Changes to an antibody Fv modelled against acyl-CoA-binding domain-containing protein 5-like

The target is acyl-CoA-binding domain-containing protein 5-like, from Eumetazoa, possibly a single domain of it: MPNLLSHPGSFQPTNEMMLKFYGFYKQATEGPCKLSRPGFWDPIGRYKWDAWSSLGDMTKEEAMIAYVEEIKKFIYLVDLVYL

The starting Fv, numbered sequentially along each chain: VH: QVQLVQSGAEVKKPGSSVKVSCKASGGTFSDDGSGWVRQAPGQGLEWVGSVSLEWDTLNYARKFQGRVTITADKSSNIAYMELTSLRFEDTAVYYCARDNYEEVEDDDDDYEEYNEVWGQGTTVTVSS VL: QSALTQPPSASGSPGQSVTISCTGTYNGGVKIHEVSWYQQHAGKVPKLMIFEDSKRPSGVPDRFSGSKSGNTASLTVSGLQAEDEADYYCSSYIVDNFEIVFGGGTKLTVL

A model of the two together, with the target as the first chain:
């Protein structure tokens, strides 16, 4: 019987999922974003800022819960692929 | 008020390297993003890569991956782009550009003070 | 070929309006994000005219306007003047790989 769980490194989160992880993590550890939005020449920074800043006044505790829930969604997707 | 002044023109042989500098003057160095854009003779604009010290990001166009290195030195107010293994098609004017973004209390959620500052360009000619 | 398609040329008479399009078309319709527009006179450095689809930097006349609908951005130049004769480039960044791309450019002629 093949061990499908032996290949978790073959499945990576999408960029959208990674940005959600990033935003919730920053909100949980540092609170609401206080940095200025990066300009056009830093698109990676701009997407990171948008993901974090969009969380508004979400509390650190709420953000930690959301971070865990988002990781659970990724784990469920990995499990579905290996069924 | 901030100006970007680039190093002078370069004539290089195929297979060699070039390092173009871009110095901010007339203001203070910013951690905001900066980019490098080239323009071959008679051609359009092409992005080479970008760097942001504030967000610790470094981003290269795929076609230059492995041949380009972009750095920024906050202490000297100089950014650099080095392109190696030069080819004839690398002949172009190379520009540096930088985000010039500032929010002021009078410019609330409805308005942003954004512009770009561009260097004068550095002509790199690859010739045998 | 460019991931952003622009018409190679456009023209208008003084006082008229002209619109330049910029469409994300790269092997199956590349999704564009925020669009910038640049003006470049012959032998000069590019100048930012529009950012974030429709915003003007300080000092750019309001006869330059930008819009975006779906995967197509537009630059409209109204009240054409002789000094508007230049090359115009759109630029955007691509969600998939965070690359910055430029359109091929549009040569605007004022007749």

All structures and effects here are computed, not measured, and come from comparing the predicted interfaces of the designs.

Variant 1. Heavy Y101R/light Y93I leaves predicted binding about where it is in the starting design. Heavy Y101 only grazes target R37, whereas the arginine donates a hydrogen bond to that residue's backbone. Light Y93, in CDR-L3, rests against target F40, P43, R46 and Y47, and the smaller isoleucine keeps only F40 and P43. A gain at one site may offset a loss at the other, or both may be minor. The starting design remains the parent.

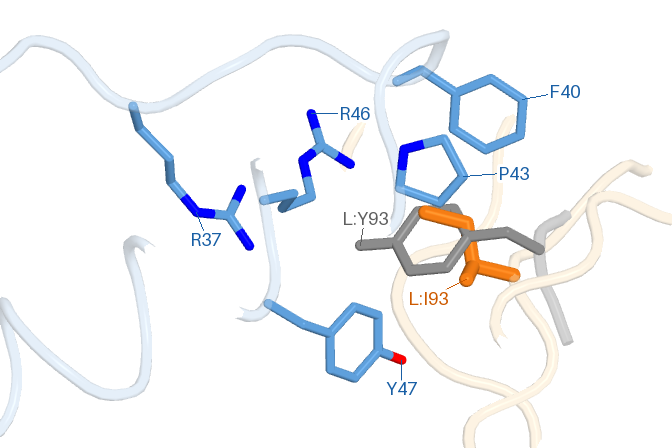
Light Y93I with target R37, F40, P43, R46 and Y47, showing the old side chain in gray, the new one in orange and the target residues in blue. Throughout, dashed lines are the polar contacts of just the one model drawn; the discussion ignores those that don't recur across predictions.

Variant 2. Light Y93L is predicted to strengthen binding. Leucine keeps the tyrosine's contacts with target F40, R46 and Y47, though not with P43. Around it, heavy Y101 gains a hydrogen bond to target R46, and the backbone of light V95 gains one to target N15. On the other side of the balance, light S91 eases away from target F40 and light E34 comes close to the like-charged target D50. The leucine itself adds no new partner, so the benefit may come from a more compact hydrophobic side chain letting the neighbouring loops settle against the target. This variant becomes the parent.

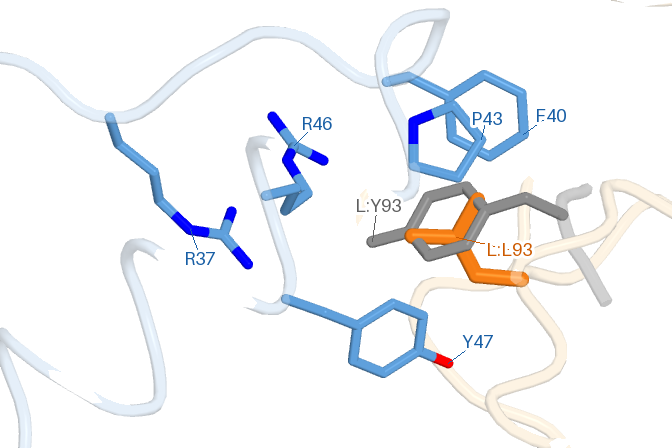
Light Y93L with target R37, F40, P43, R46 and Y47.

Variant 3. With light E34D, computed binding goes up. This CDR-L1 residue forms salt bridges with target R37 and R46 both before and after the change, and it stays near target D50. The differences lie elsewhere: the adjacent light H33 gains a hydrogen bond to target D50, while heavy Y101 loses its bond to target R46. Aspartate is one methylene shorter than glutamate, and it plausibly holds the same two arginines with less flexibility while leaving its neighbour better placed. The change is carried forward, so the parent now has light E34D/Y93L.

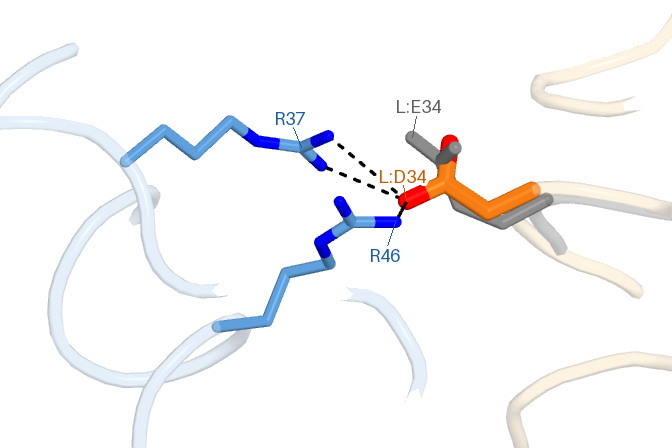
Light E34D with target R37 and R46.

Variant 4. The modelled interaction gets weaker with light D34E/N97Y. The restored glutamate still pairs with target R37 and R46, but light H33 loses its hydrogen bond to target D50 and light L93 loses a contact it makes with target P43 in the parent. At light 97, in CDR-L3, tyrosine skims target N15 just as asparagine does. Variant 3 already favors aspartate at light 34, so the reversal probably accounts for at least part of the decline, and the tyrosine's share is unknown. Neither change is kept.

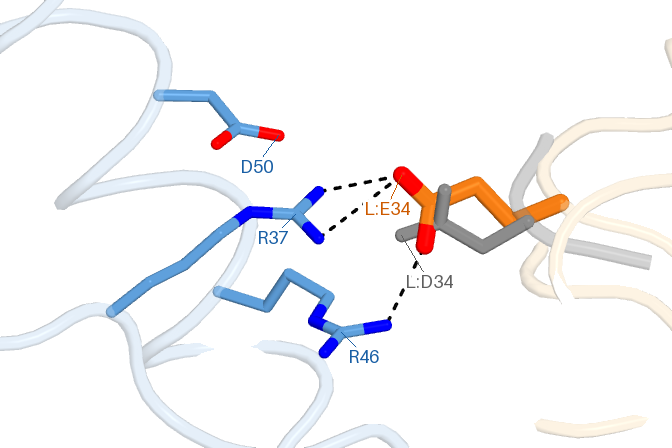
Light D34E with target R37, R46 and D50.

Variant 5. Light V95L makes no appreciable difference to computed binding. In the parent, this CDR-L3 valine hydrogen bonds through its backbone to target N15 and Y47, and it lies against target E16 and Y47. Leucine retains both hydrogen bonds and the Y47 contact but gives up E16. The position seems to contribute mainly through its main chain, which either residue can supply. The parent keeps valine.

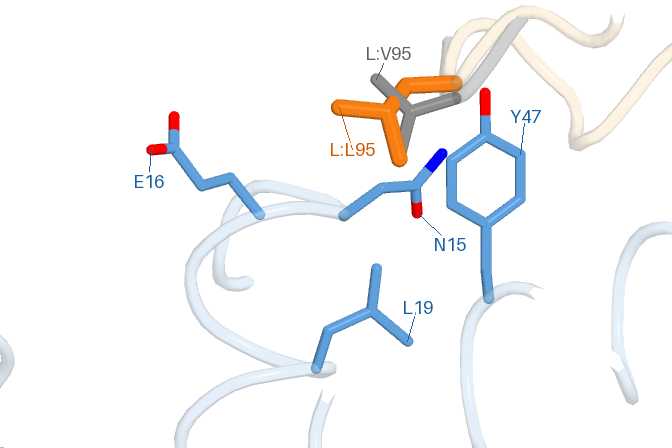
Light V95L with target N15, E16, L19 and Y47.

Variant 6. For light F98Y, the modelled interface is essentially unchanged. The phenylalanine of CDR-L3 covers target N15, L19, I44 and Y47, a largely hydrophobic patch on the target's helices. Tyrosine touches the same residues, and its hydroxyl finds no hydrogen bond partner on the target. The ring that the two share appears to do the work, and phenylalanine stays.

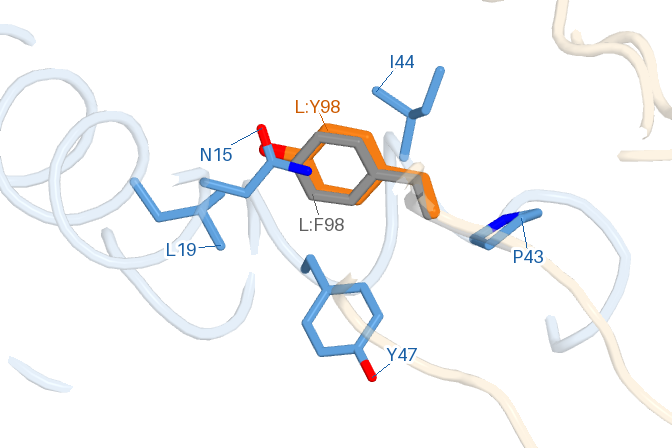
Light F98Y with target N15, L19, P43, I44 and Y47.

Variant 7. Heavy A97I is predicted to bind about as well as the parent. This position, at the base of CDR-H3, is part of the pocket that holds target W41. Isoleucine contacts the tryptophan as alanine does, but the framework residue heavy W118 loses its own contact with it. The extra bulk seems to exchange one wall of the pocket for another without improving the fit, and the change is not adopted.

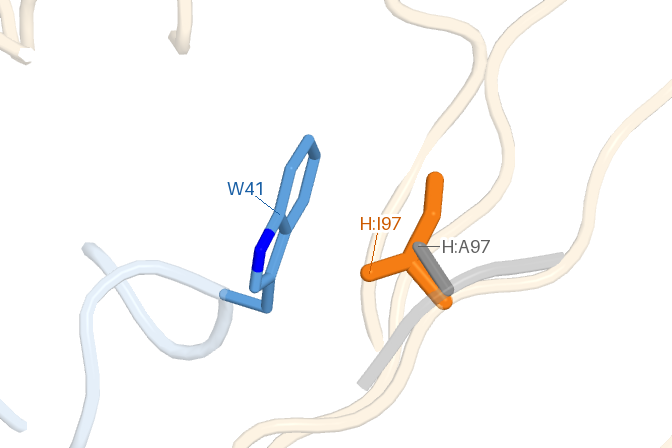
Heavy A97I with target W41.

Variant 8. Computed binding holds steady with light S91V. In the parent, this CDR-L3 serine is at the very edge of contact with target F40, and valine sits properly against the ring. A nonpolar side chain is a natural partner for phenylalanine, but light L93 and I100 already lie against it, which may leave little to gain. The parent is unchanged.

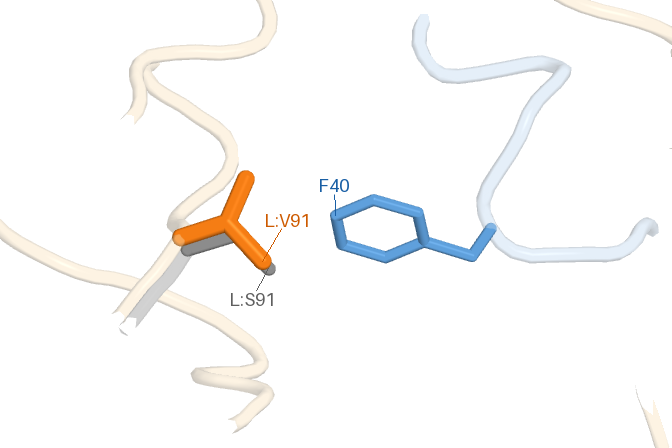
Light S91V with target F40.

Variant 9. Heavy Y101N has no clear effect on the modelled interaction. The CDR-H3 tyrosine brushes target R37, P38, G39 and R46, while the smaller asparagine makes no consistent contact with the target. Since the ring can go without an evident cost, these glancing contacts probably contribute little in this parent. Tyrosine is retained.

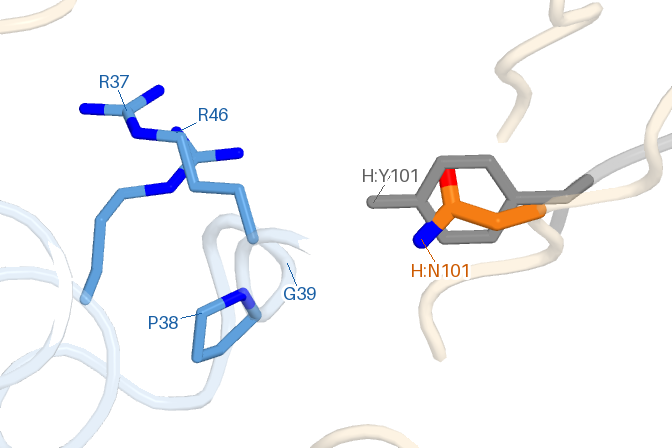
Heavy Y101N with target R37, P38, G39 and R46.

Variant 10. Heavy G35F is predicted to diminish binding. The CDR-H1 glycine hardly reaches target W41, and phenylalanine presses directly on it. Heavy S50 also gains packing with W41, and heavy N59 with target P43. However, heavy A97 loses W41, and heavy D99 loses both its contact with target G39 and its hydrogen bond to the backbone of target F40. The likely explanation is that glycine leaves space the tryptophan needs, and that a large ring shifts the target loop away from the aspartate that anchors it. The change is dropped.

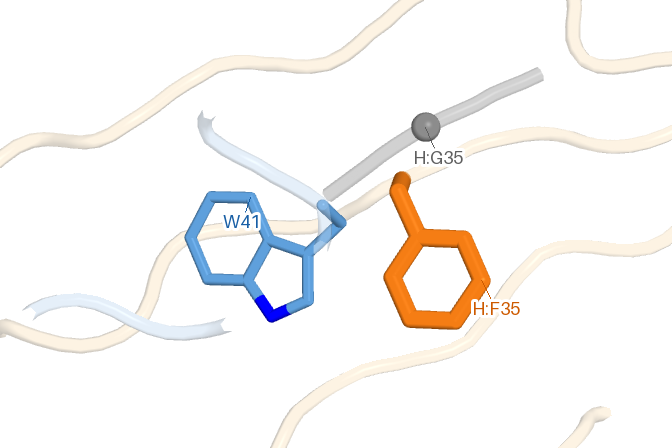
Heavy G35F with target W41.

Variant 11. With light L93M, predicted binding stays level. Methionine lies against target F40, P43, R46 and Y47, just as leucine does in the current parent, although a backbone hydrogen bond from this position to Y47 is lost. The two side chains are similar in size and both are nonpolar, which presumably lets either fill the space. Leucine remains in the parent.

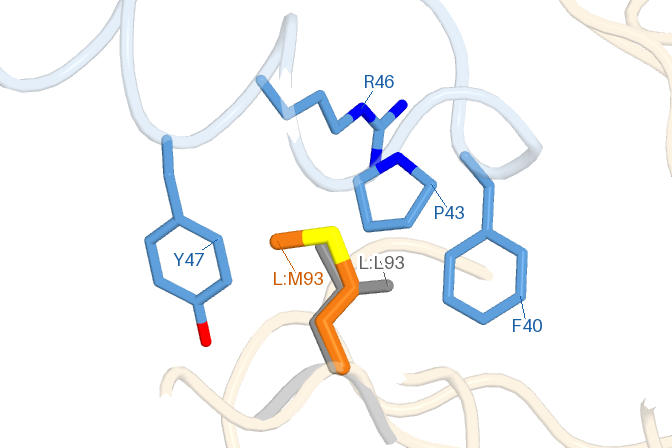
Light L93M with target F40, P43, R46 and Y47.

Variant 12. The modelled interface deteriorates with heavy Y114R/light L93I. In the parent, heavy Y114 of CDR-H3 is only marginally in touch with target F40 and W41, and the arginine settles against F40. Isoleucine at light 93 keeps target F40, P43, R46 and Y47 but loses the backbone hydrogen bond to Y47, while heavy Y101 regains a bond to target R46. Methionine loses the same backbone bond without penalty, so the contacts do not readily explain the result. Branching close to the backbone at light 93 may fit poorly, or a new positive charge may be unwelcome near this arginine-bearing surface, but the two changes cannot be separated. Both are discarded.

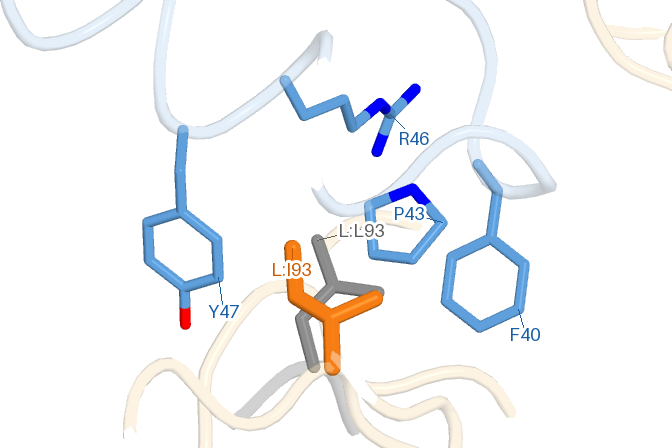
Light L93I with target F40, P43, R46 and Y47.

Variant 13. Light D96K neither raises nor lowers computed binding noticeably. The CDR-L3 aspartate makes a backbone hydrogen bond to target N15, and lysine leaves only a faint contact there. Neither side chain forms a salt bridge with the target. That a full charge reversal is tolerated suggests a peripheral position whose side chain matters little. The parent stands.

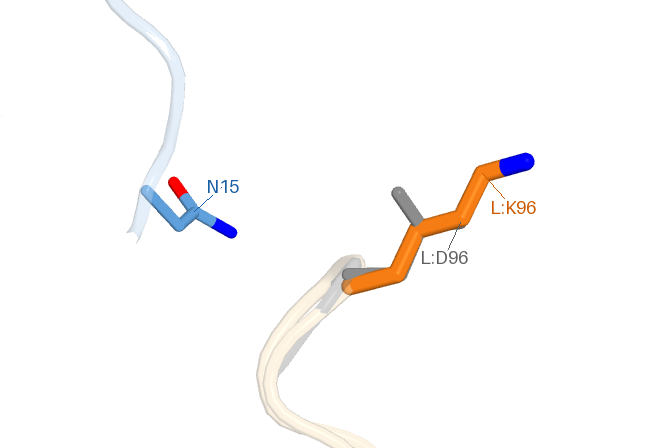
Light D96K with target N15.

Variant 14. Heavy Y101F/light H33K is predicted to boost binding. Without its hydroxyl, the ring at heavy 101 trades several glancing contacts for firm packing against target G39. In CDR-L1, lysine preserves the histidine's contact with target Y47 and turns the hydrogen bond to target D50 into a salt bridge, although it also brings a positive charge near target R37. Light S91 regains contact with target F40. The salt bridge is an appealing explanation, especially with the acidic light D34 so close to target D50, but neither change is tested alone and the credit belongs to the pair. Both join light E34D/Y93L in the new parent.

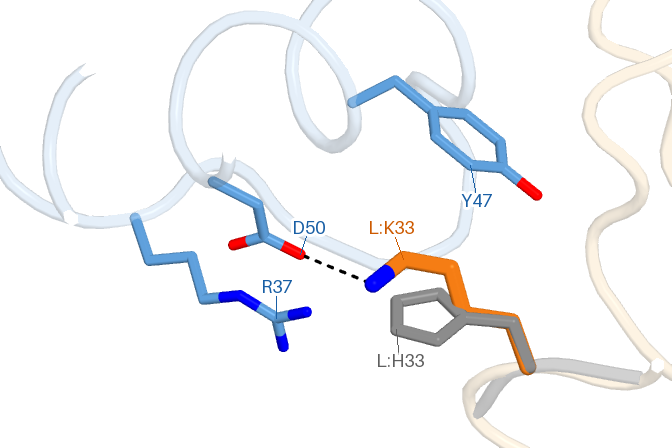
Light H33K with target R37, Y47 and D50.

Variant 15. Computed binding goes down sharply with heavy S34T/light F98R. At heavy 34, in CDR-H1, threonine is as remote from target W41 as serine. Arginine at light 98 still reaches target N15, I44 and Y47 but no longer L19. Nearby, light L93 loses target Y47 and light V95 loses its backbone hydrogen bond to target N15. Heavy Y114 gains a bond to the backbone of target F40, light F102 meets target W41, and light D34 moves clear of target D50, yet these do not compensate. Putting a charged side chain on a hydrophobic patch is the more likely cause, though the threonine cannot be excluded. The parent is kept.

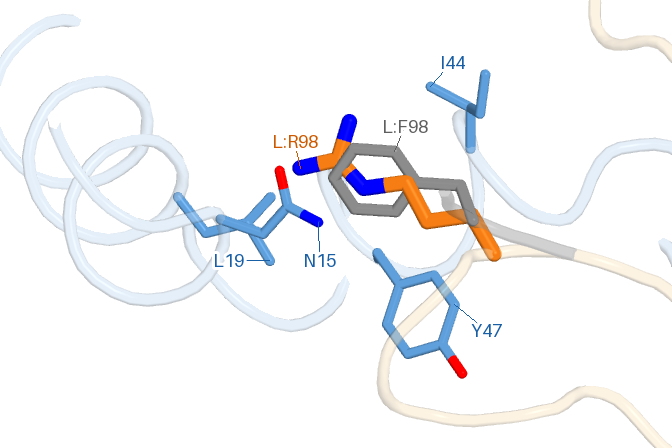
Light F98R with target N15, L19, I44 and Y47.

Variant 16. Heavy E116V leaves the modelled interaction about as strong as in the parent. The CDR-H3 glutamate both packs against target W41 and hydrogen bonds to it, whereas valine only packs. The hydrogen bond therefore seems dispensable, perhaps because its loss is balanced by no longer having to hold a carboxylate beside a hydrophobic pocket. Glutamate stays.

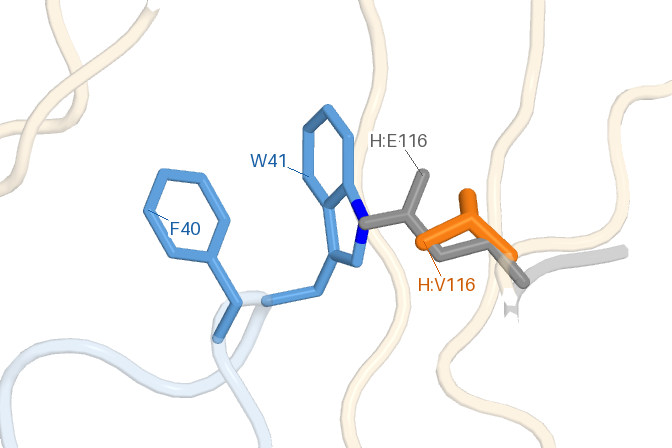
Heavy E116V with target F40 and W41.

Variant 17. Light I94D/F98V is predicted to weaken binding greatly. At light 94, in CDR-L3, aspartate keeps the backbone hydrogen bond that isoleucine makes to target Y47. Valine at light 98 holds on to target I44 and Y47 but falls short of N15 and L19, and light V95 loses both its bond to N15 and its contact with target E16. As in variant 15, heavy Y114 gains a bond to the backbone of target F40 and light D34 moves away from target D50. Both variants remove the ring at light 98 and loosen the hold of CDR-L3 on the helix bearing N15 and L19, which suggests a common cause. The new charge at light 94 could also contribute. Neither change is carried forward.

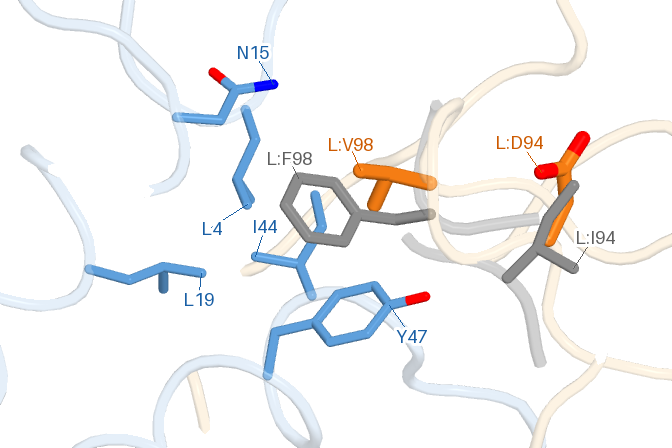
Light I94D/F98V with target L4, N15, L19, I44 and Y47.

Variant 18. With light N97L, the modelled interaction gets weaker. Leucine, like asparagine, scarcely meets target N15. Light D96 gains a backbone hydrogen bond to N15 and light F102 gains a contact with target W41, so the contacts do not account for the decline. Asparagine readily adopts turn conformations and may help shape CDR-L3, an inference that also fits variant 4, where tyrosine occupies this position. The parent keeps asparagine.

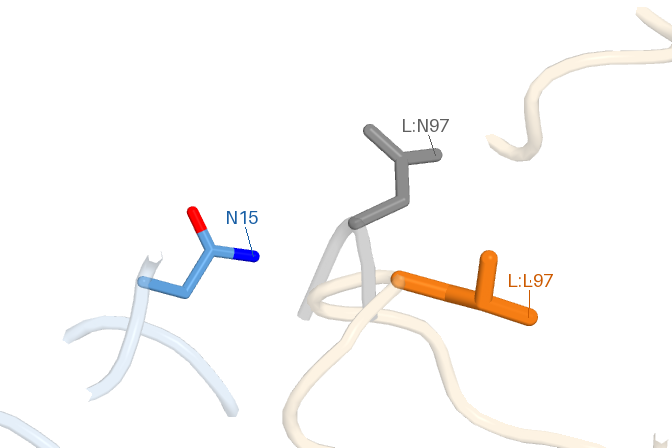
Light N97L with target N15.

The best design overall is variant 14, which carries heavy Y101F and light H33K/E34D/Y93L. Its interface is predicted with confidence, and its computed binding is far stronger than that of the starting design.

Its sequence is: VH: QVQLVQSGAEVKKPGSSVKVSCKASGGTFSDDGSGWVRQAPGQGLEWVGSVSLEWDTLNYARKFQGRVTITADKSSNIAYMELTSLRFEDTAVYYCARDNFEEVEDDDDDYEEYNEVWGQGTTVTVSS VL: QSALTQPPSASGSPGQSVTISCTGTYNGGVKIKDVSWYQQHAGKVPKLMIFEDSKRPSGVPDRFSGSKSGNTASLTVSGLQAEDEADYYCSSLIVDNFEIVFGGGTKLTVL

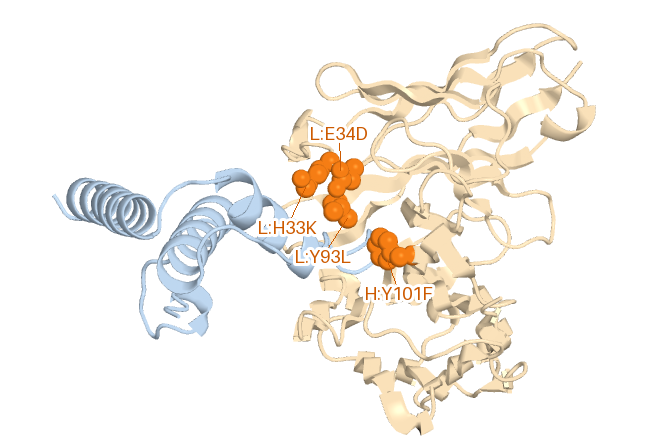
The whole final complex, with the target in pale blue, the binder in pale orange and the side chains that differ from the start as orange spheres.

The predictions favor a binder that encloses the target loop around F40 and W41. Target W41 sits among heavy V37, W47, A97, E116 and W118 and light I100, while heavy D99 and S50 hydrogen bond to the loop's backbone. This pocket needs room: glycine is preferred to phenylalanine at heavy 35, and extra bulk at heavy 97 brings no predicted gain. Next to it, heavy S52 and T57 hydrogen bond to target D42, and heavy W55 spans target L35, P38, G45, K48 and W49. These CDR-H2 contacts persist from start to finish, but none of these three positions is varied.

On the light chain, the predictions favor a medium-sized nonpolar residue, leucine or methionine, at position 93 against target F40, P43, R46 and Y47. They favor an aromatic ring, phenylalanine or tyrosine, at light 98 over target N15, L19, I44 and Y47. Target R37 and R46 are met by the acidic light D34 and E52, with aspartate preferred to glutamate at light 34. Lysine at light 33 pairs with target D50 and is favored in combination with phenylalanine at heavy 101.

The clearest things to avoid are a large ring at heavy 35, leucine in place of light N97, and the combination heavy Y114R/light L93I. The largest predicted losses come with a charged or small residue at light 98, although each is accompanied by a second change. Light 91, 95 and 96 and heavy 116 tolerate the substitutions tried, with no predicted gain in binding.